Q: The target is the bacterial enzyme D,D-heptose 1,7-bisphosphate phosphatase: MPRPALLCDRDGTLIHDAHYLRDPAQVRLLPGAVEMLRAFQEAGWALVVVTNQAGIARGLITEAQYDAVRARLDALLAAEGITLDLTLHCPHHPDFTGPCACRKPGTALLDAARDRLDLDLARSVWIGDRWHDIAPAQRFGGRGILIPSEDSPTDEVARAEREAEVAQSRDEIATRVLAE

The starting minibinder is: MRIFEYSTLDDALRDLRRRLGRRYTIENPLERVRRDGRDLFALIVRDRNGERWIFLMPPSSYDR

The two are predicted to dock like this:
Amino acid sequence: MPRPALLCDRDGTLIHDAHYLRDPAQVRLLPGAVEMLRAFQEAGWALVVVTNQAGIARGLITEAQYDAVRARLDALLAAEGITLDLTLHCPHHPDFTGPCACRKPGTALLDAARDRLDLDLARSVWIGDRWHDIAPAQRFGGRGILIPSEDSPTDEVARAEREAEVAQSRDEIATRVLAE
Amino acid sequence: MRIFEYSTLDDALRDLRRRLGRRYTIENPLERVRRDGRDLFALIVRDRNGERWIFLMPPSSYDR
């Protein structure tokens, strides 16, 4: 039986956004991220990260630096009893590497996650601090929940209030989704 | 130390490549700084002679 996923952005959603983060020592979990991820994991949901990393296309981050940051995040979560089932990234930007299918709101990484993990995307939840993080939910029949950060444009938050959902904390997301 | 200001990150990167080619190392990709009462992002690089180049831009130029 396909299972639902929590499809998370990374920067500004699970960890503080350090703006082209490349140093694993700068990885810092956001308040409520562990509690939220634990609640979904205990409920049997897949935990999936899908992240745009245009710093790679721009030459500001190497793939090795991205991998080191990813490993640090995995270790911090593992110390809390949490395993991410899949982490996928888009290293592209149209102005540096040309068009691609994977940069959000493009859906290629979501299709890959669905196929690898046998996910039911219609029962799944997308979270992020930008509209492009949650917009794909509409295409799959799922649910998008924006959680604002310092980097969230006001017009995108207003759009999510009209066309999707907005949460003010990561604890609120778990409570809202898992109580249903 | 050389300091330049741009309206976007991509303009800063284009000018960095025009001036230095690939002959630099990145010290800090985007650091939030305060200058003349404005919040800015700074891209900080070192050239092959060890001289620092600082490329300033508004925070709105950041995208992932």

A: All structures and outcomes here are computed predictions, unverified by measurement.

Q: The first step mutates the binder with L9F, R17K and L30M. L9 rests against target Y20 and R58, R17 grazes F96, and loop residue L30 lies on H19 and Y20. Does the variant at least match the start?

A: No, its predicted binding falls short. F9 trades Y20 for L60, K17 makes no lasting contact, and M30 keeps the same partners. Losing the Y20 contact may matter, but no mutation is tested alone.

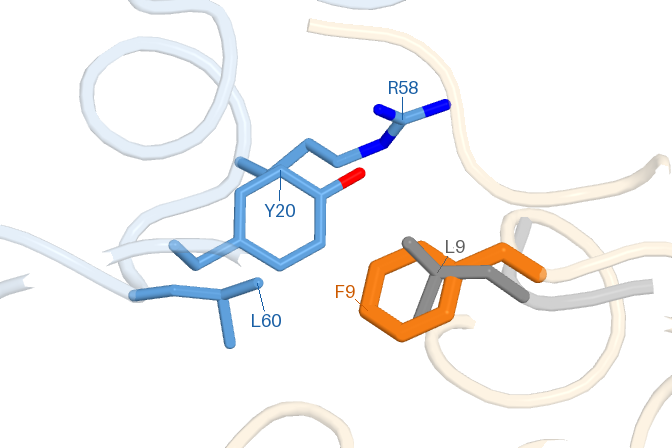
Binder L9F near target Y20, R58 and L60, with the old side chain gray, the new one orange and target residues blue. Throughout, dashed lines are the polar contacts of just the one model drawn; the text follows the consensus of the predictions, so the two can differ.

Q: Back on the starting design, take L9F, R32D and Y62G. Strand residue R32 brushes target H19 and E150, while loop residue Y62 hydrogen-bonds to D17 and leans on H19 and Y20. Do these reduce affinity?

A: Yes, predicted affinity drops sharply, and the binder has no reliable placement. Removing the tyrosine's ring and hydroxyl is one plausible cause.

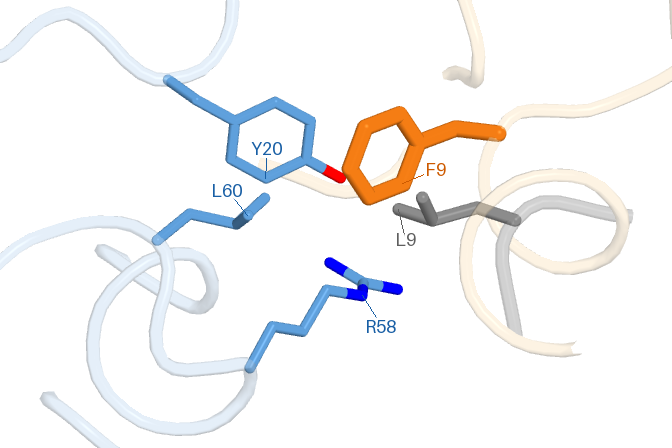
Binder L9F with target Y20, R58 and L60.

Q: Do L13A and Y62K improve or spoil binding? Besides Y62, they replace a helix leucine that sits against target R58 and F96.

A: They are predicted to spoil it badly, again leaving the pose uncertain. Alanine offers little packing surface and lysine has no ring, so either could be responsible.

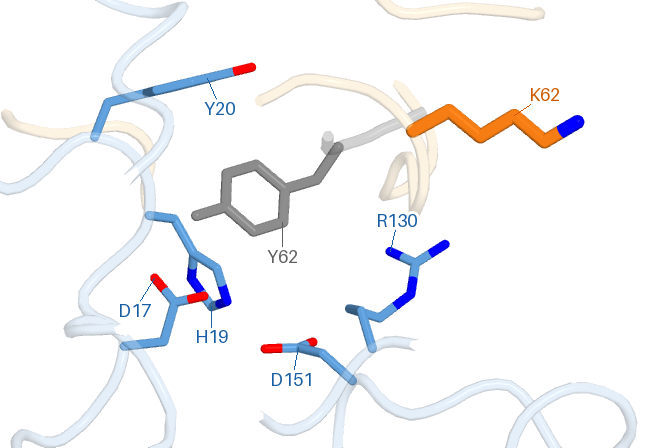
Binder Y62K, overlaid on the earlier design's pose, with target D17, H19, Y20, R130 and D151.

Q: Strand residue I26 touches target R22 and L60. D63, in the binder's tail, forms salt bridges with R58 and R103 and a hydrogen bond with H93. In which direction do I26F and D63E push binding?

A: Steeply downward, in the model. F26 keeps its partners, but E63 loses R103, as does neighboring R64. The longer acid probably fits this site poorly despite carrying the same charge.

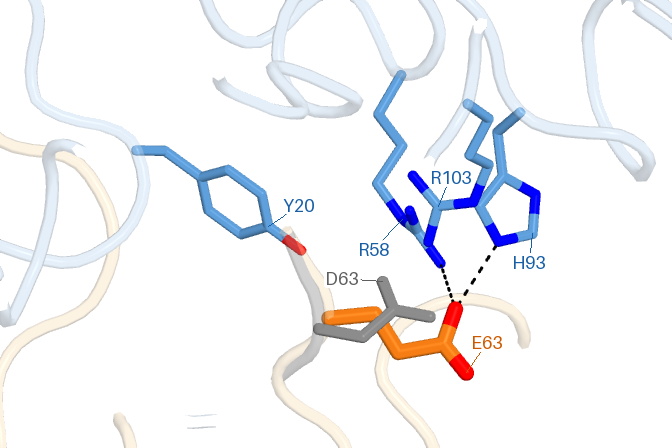
Binder D63E with target Y20, R58, H93 and R103.

Q: L30 covers target H19 and Y20, while loop residue P59 has no regular partner. Is binding lower or higher after L30G and P59K?

A: Neither; the prediction is essentially unchanged, so the start remains the current lead. G30 hydrogen-bonds to H19 through its backbone, and K59 pairs with target D151. These gains may just offset the lost leucine packing.

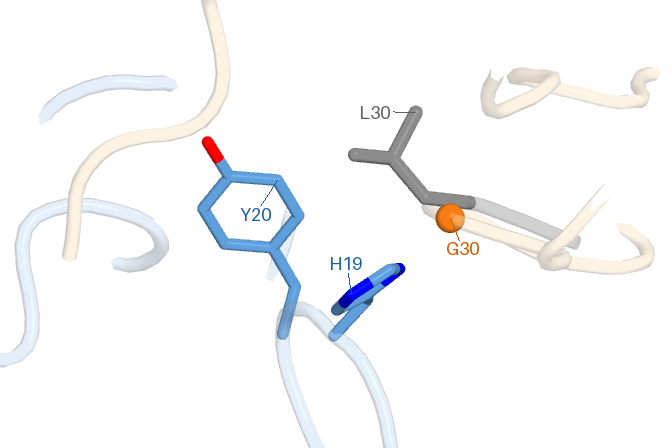
Binder L30G with target H19 and Y20.

Q: Now L30G comes with two strand mutations, L43V and M57F. L43 only skims target L60, and M57 has no persistent contact. Does this variant measure up to the current lead?

A: Yes, it is predicted to surpass it, and all three mutations carry forward. G30 again bonds to H19, V43 still skims L60, and F57 stays clear of the target. The contacts don't explain the gain, though better packing within the binder might.

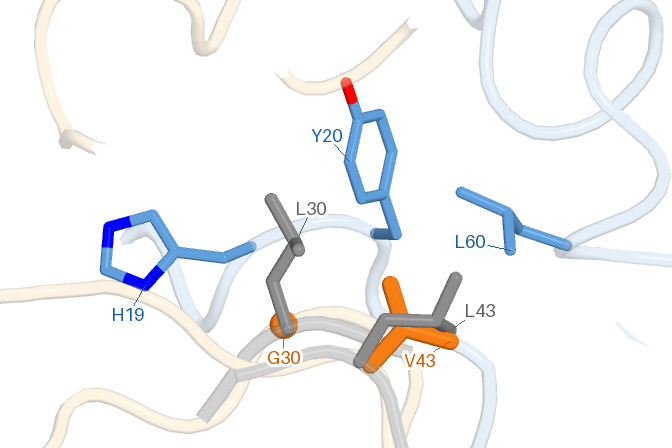
Binder L30G and L43V with target H19, Y20 and L60.

Q: In this lead, loop residue P29 nestles against target Y20, R22 and L60, and R32 forms a salt bridge with E150. Do P29D and R32S weaken binding?

A: Yes, a large loss is predicted. D29 gives up that packing and lies near target D23, a like charge, while S32 loses the bridge. Both repulsion and lost contact probably contribute.

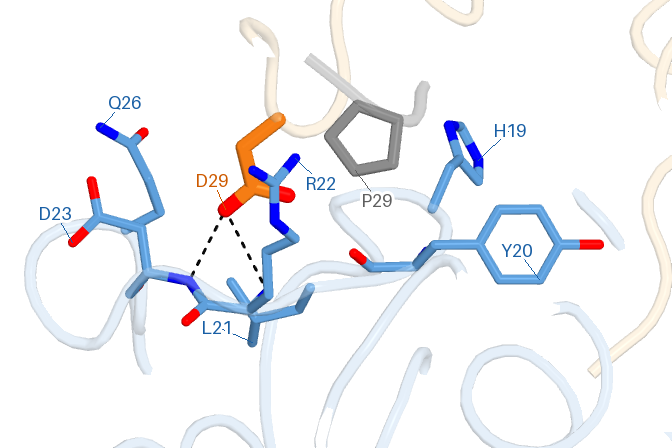
Binder P29D, with the old binder overlaid on the new pose, near target H19, Y20, L21, R22, D23 and Q26.

Q: Do R32D and R64H help or harm? R32 pairs with target E150, and the C-terminal R64 forms salt bridges with D9, D17, D129 and D151.

A: They do severe harm to modelled binding. D32 merely brushes H19. H64 keeps some packing and hydrogen bonds, but none of the salt bridges. Shorter and mostly neutral, histidine seems poorly suited to this acidic pocket, though losing R32 may also count.

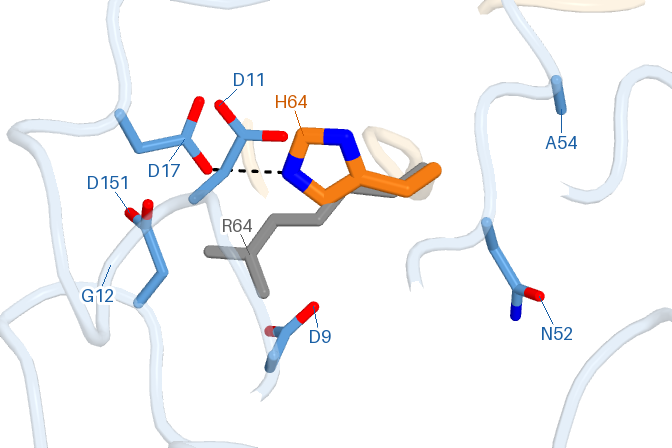
Binder R64H with target D9, D11, G12, D17, N52, A54 and D151.

Q: On the helix, D10 pairs with target R58 and touches F96, but sits near the negative D95. R17 now has no stable contact. Which way do D10N and R17K move binding?

A: Upward, by prediction, and this becomes the current lead. N10 hydrogen-bonds to both R58 and D95 and stays on F96, while K17 remains unengaged. The neutral amide likely relieves repulsion, although its effect isn't isolated.

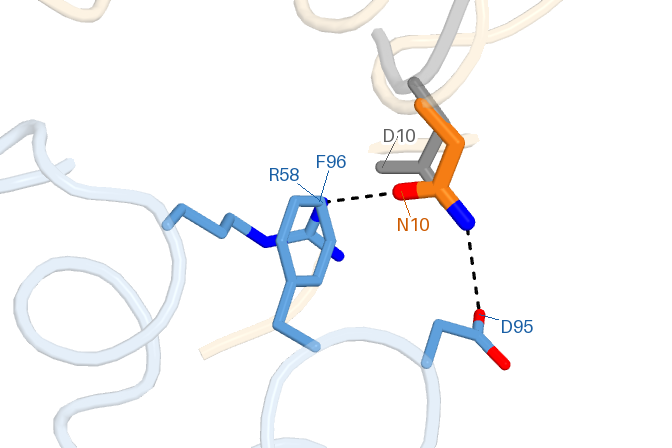
Binder D10N with target R58, D95 and F96.

Q: Next come N10S and L13M, replacing that amide and the leucine now lying on target R58, L60 and F96. Is binding lower or higher?

A: Computed binding is lower. S10 keeps the same partners, but M13 loses R58. A flexible, unbranched side chain may fill this spot less snugly, and the shorter serine could share the blame.

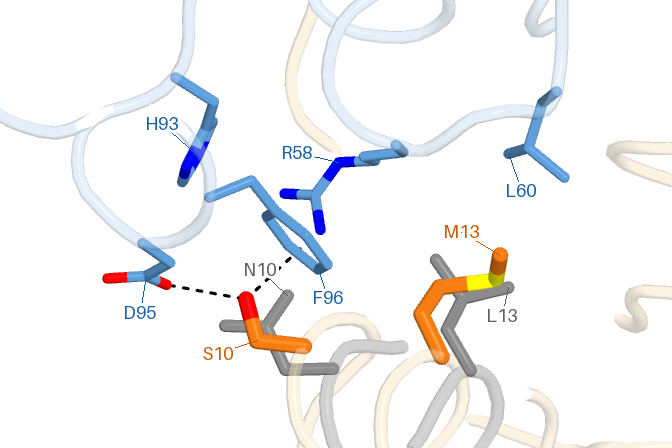
Binder N10S and L13M with target R58, L60, H93, D95 and F96.

Q: L13V changes that same leucine, and F41L replaces a strand residue resting on target H19. Is the variant at least as good as the current lead?

A: Yes, it is predicted to bind better, and both mutations are kept. V13 and L41 retain their partners. Binder R14 now pairs with target D95 and lies on F96, while K17 hydrogen-bonds to the backbone of R58. The smaller side chains may let the helix settle closer.

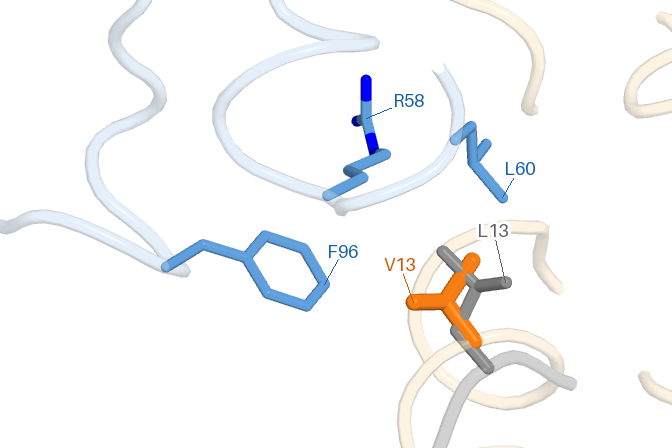
Binder L13V with target R58, L60 and F96.

Q: L9 still contacts target Y20 and R58, and L41 contacts H19. Do L9T and L41I reduce affinity?

A: Yes, expected affinity falls heavily. I41 adds a contact with Y20, but T9 and P29 both lose theirs, and Y62 loses its hydrogen bond to D17. Small, polar threonine may support Y20 poorly, or isoleucine may shift the fit around it.

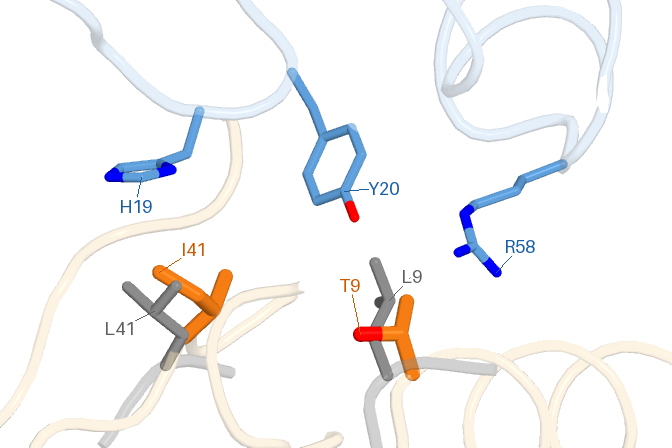
Binder L9T and L41I with target H19, Y20 and R58.

Q: Do P29V and D63S improve or spoil binding? P29 sits on target Y20, R22 and L60, and D63 bridges R58 and R103.

A: They spoil it greatly in the prediction. V29 keeps proline's partners, although I26 loses its backbone bond to R22. S63 hydrogen-bonds to R58 but forfeits the salt bridges and H93. The missing negative charge between target arginines is the likelier cause.

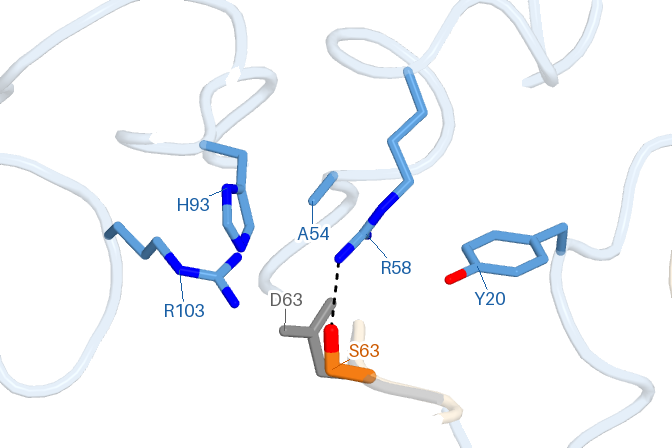
Binder D63S with target Y20, A54, R58, H93 and R103.

Q: E5 and Y6, on the binder's first strand, have no consistent target contact, while L41 touches H19. Where do E5T, Y6L and L41F send binding?

A: Far downward in the model, with no dependable pose. The contacts offer no explanation. Earlier leads accommodate F41, so the strand mutations may disturb the binder's own fold.

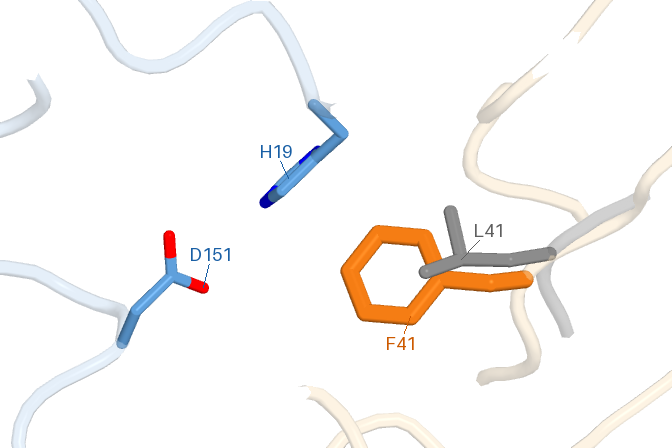
Binder L41F with target H19 and D151.

Q: V43 now rests on target L60, and R64 pairs with D9, D17 and D129. Is binding lower or higher after V43A and R64H?

A: It is predicted to be much lower. A43 loses L60, H64 again forms no salt bridges, and D63 loses its bond to H93. The same pattern with a different companion mutation suggests that the pocket needs arginine's reach and charge.

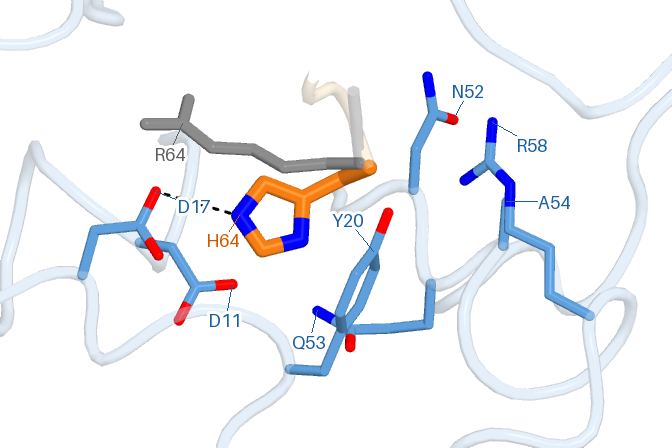
Binder R64H with target D11, D17, Y20, N52, Q53, A54 and R58.

Q: Which design is best overall?

A: The one carrying D10N, L13V, R17K, L30G, F41L, L43V and M57F. It has a confidently modelled interface and is predicted to bind far better than the start. Its sequence is: MRIFEYSTLNDAVRDLKRRLGRRYTIENPGERVRRDGRDLLAVIVRDRNGERWIFLFPPSSYDR

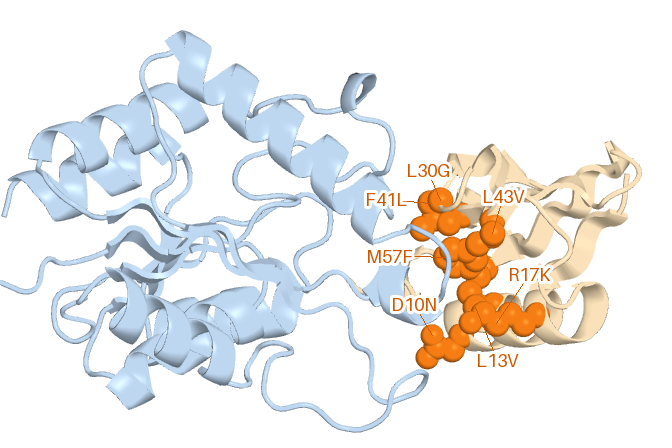
The final complex, with the target pale blue, the binder pale orange and side chains that differ from the start as orange spheres.

Q: What does this target want from a binder?

A: The predictions favor keeping the binder's tail intact: aromatic Y62 against target D17, H19 and Y20, the short acid D63 between R58 and R103, and positive R64 among D9, D17 and D129.

On the binder's helix, they favor leucine at 9 against target Y20 and R58, neutral asparagine at 10 between R58 and D95, and compact valine at 13 against R58, L60 and F96. R14 and K17 add polar contacts alongside. Binder I26, P29, L41 and V43 supply nonpolar packing across target H19, Y20, R22 and L60, and glycine is tolerated at 30.

The predictions argue against altering the tail, placing acids near target D23 or D95, or removing the binder's contact with Y20 at position 9. Because every step combines mutations, each single-residue preference remains an inference.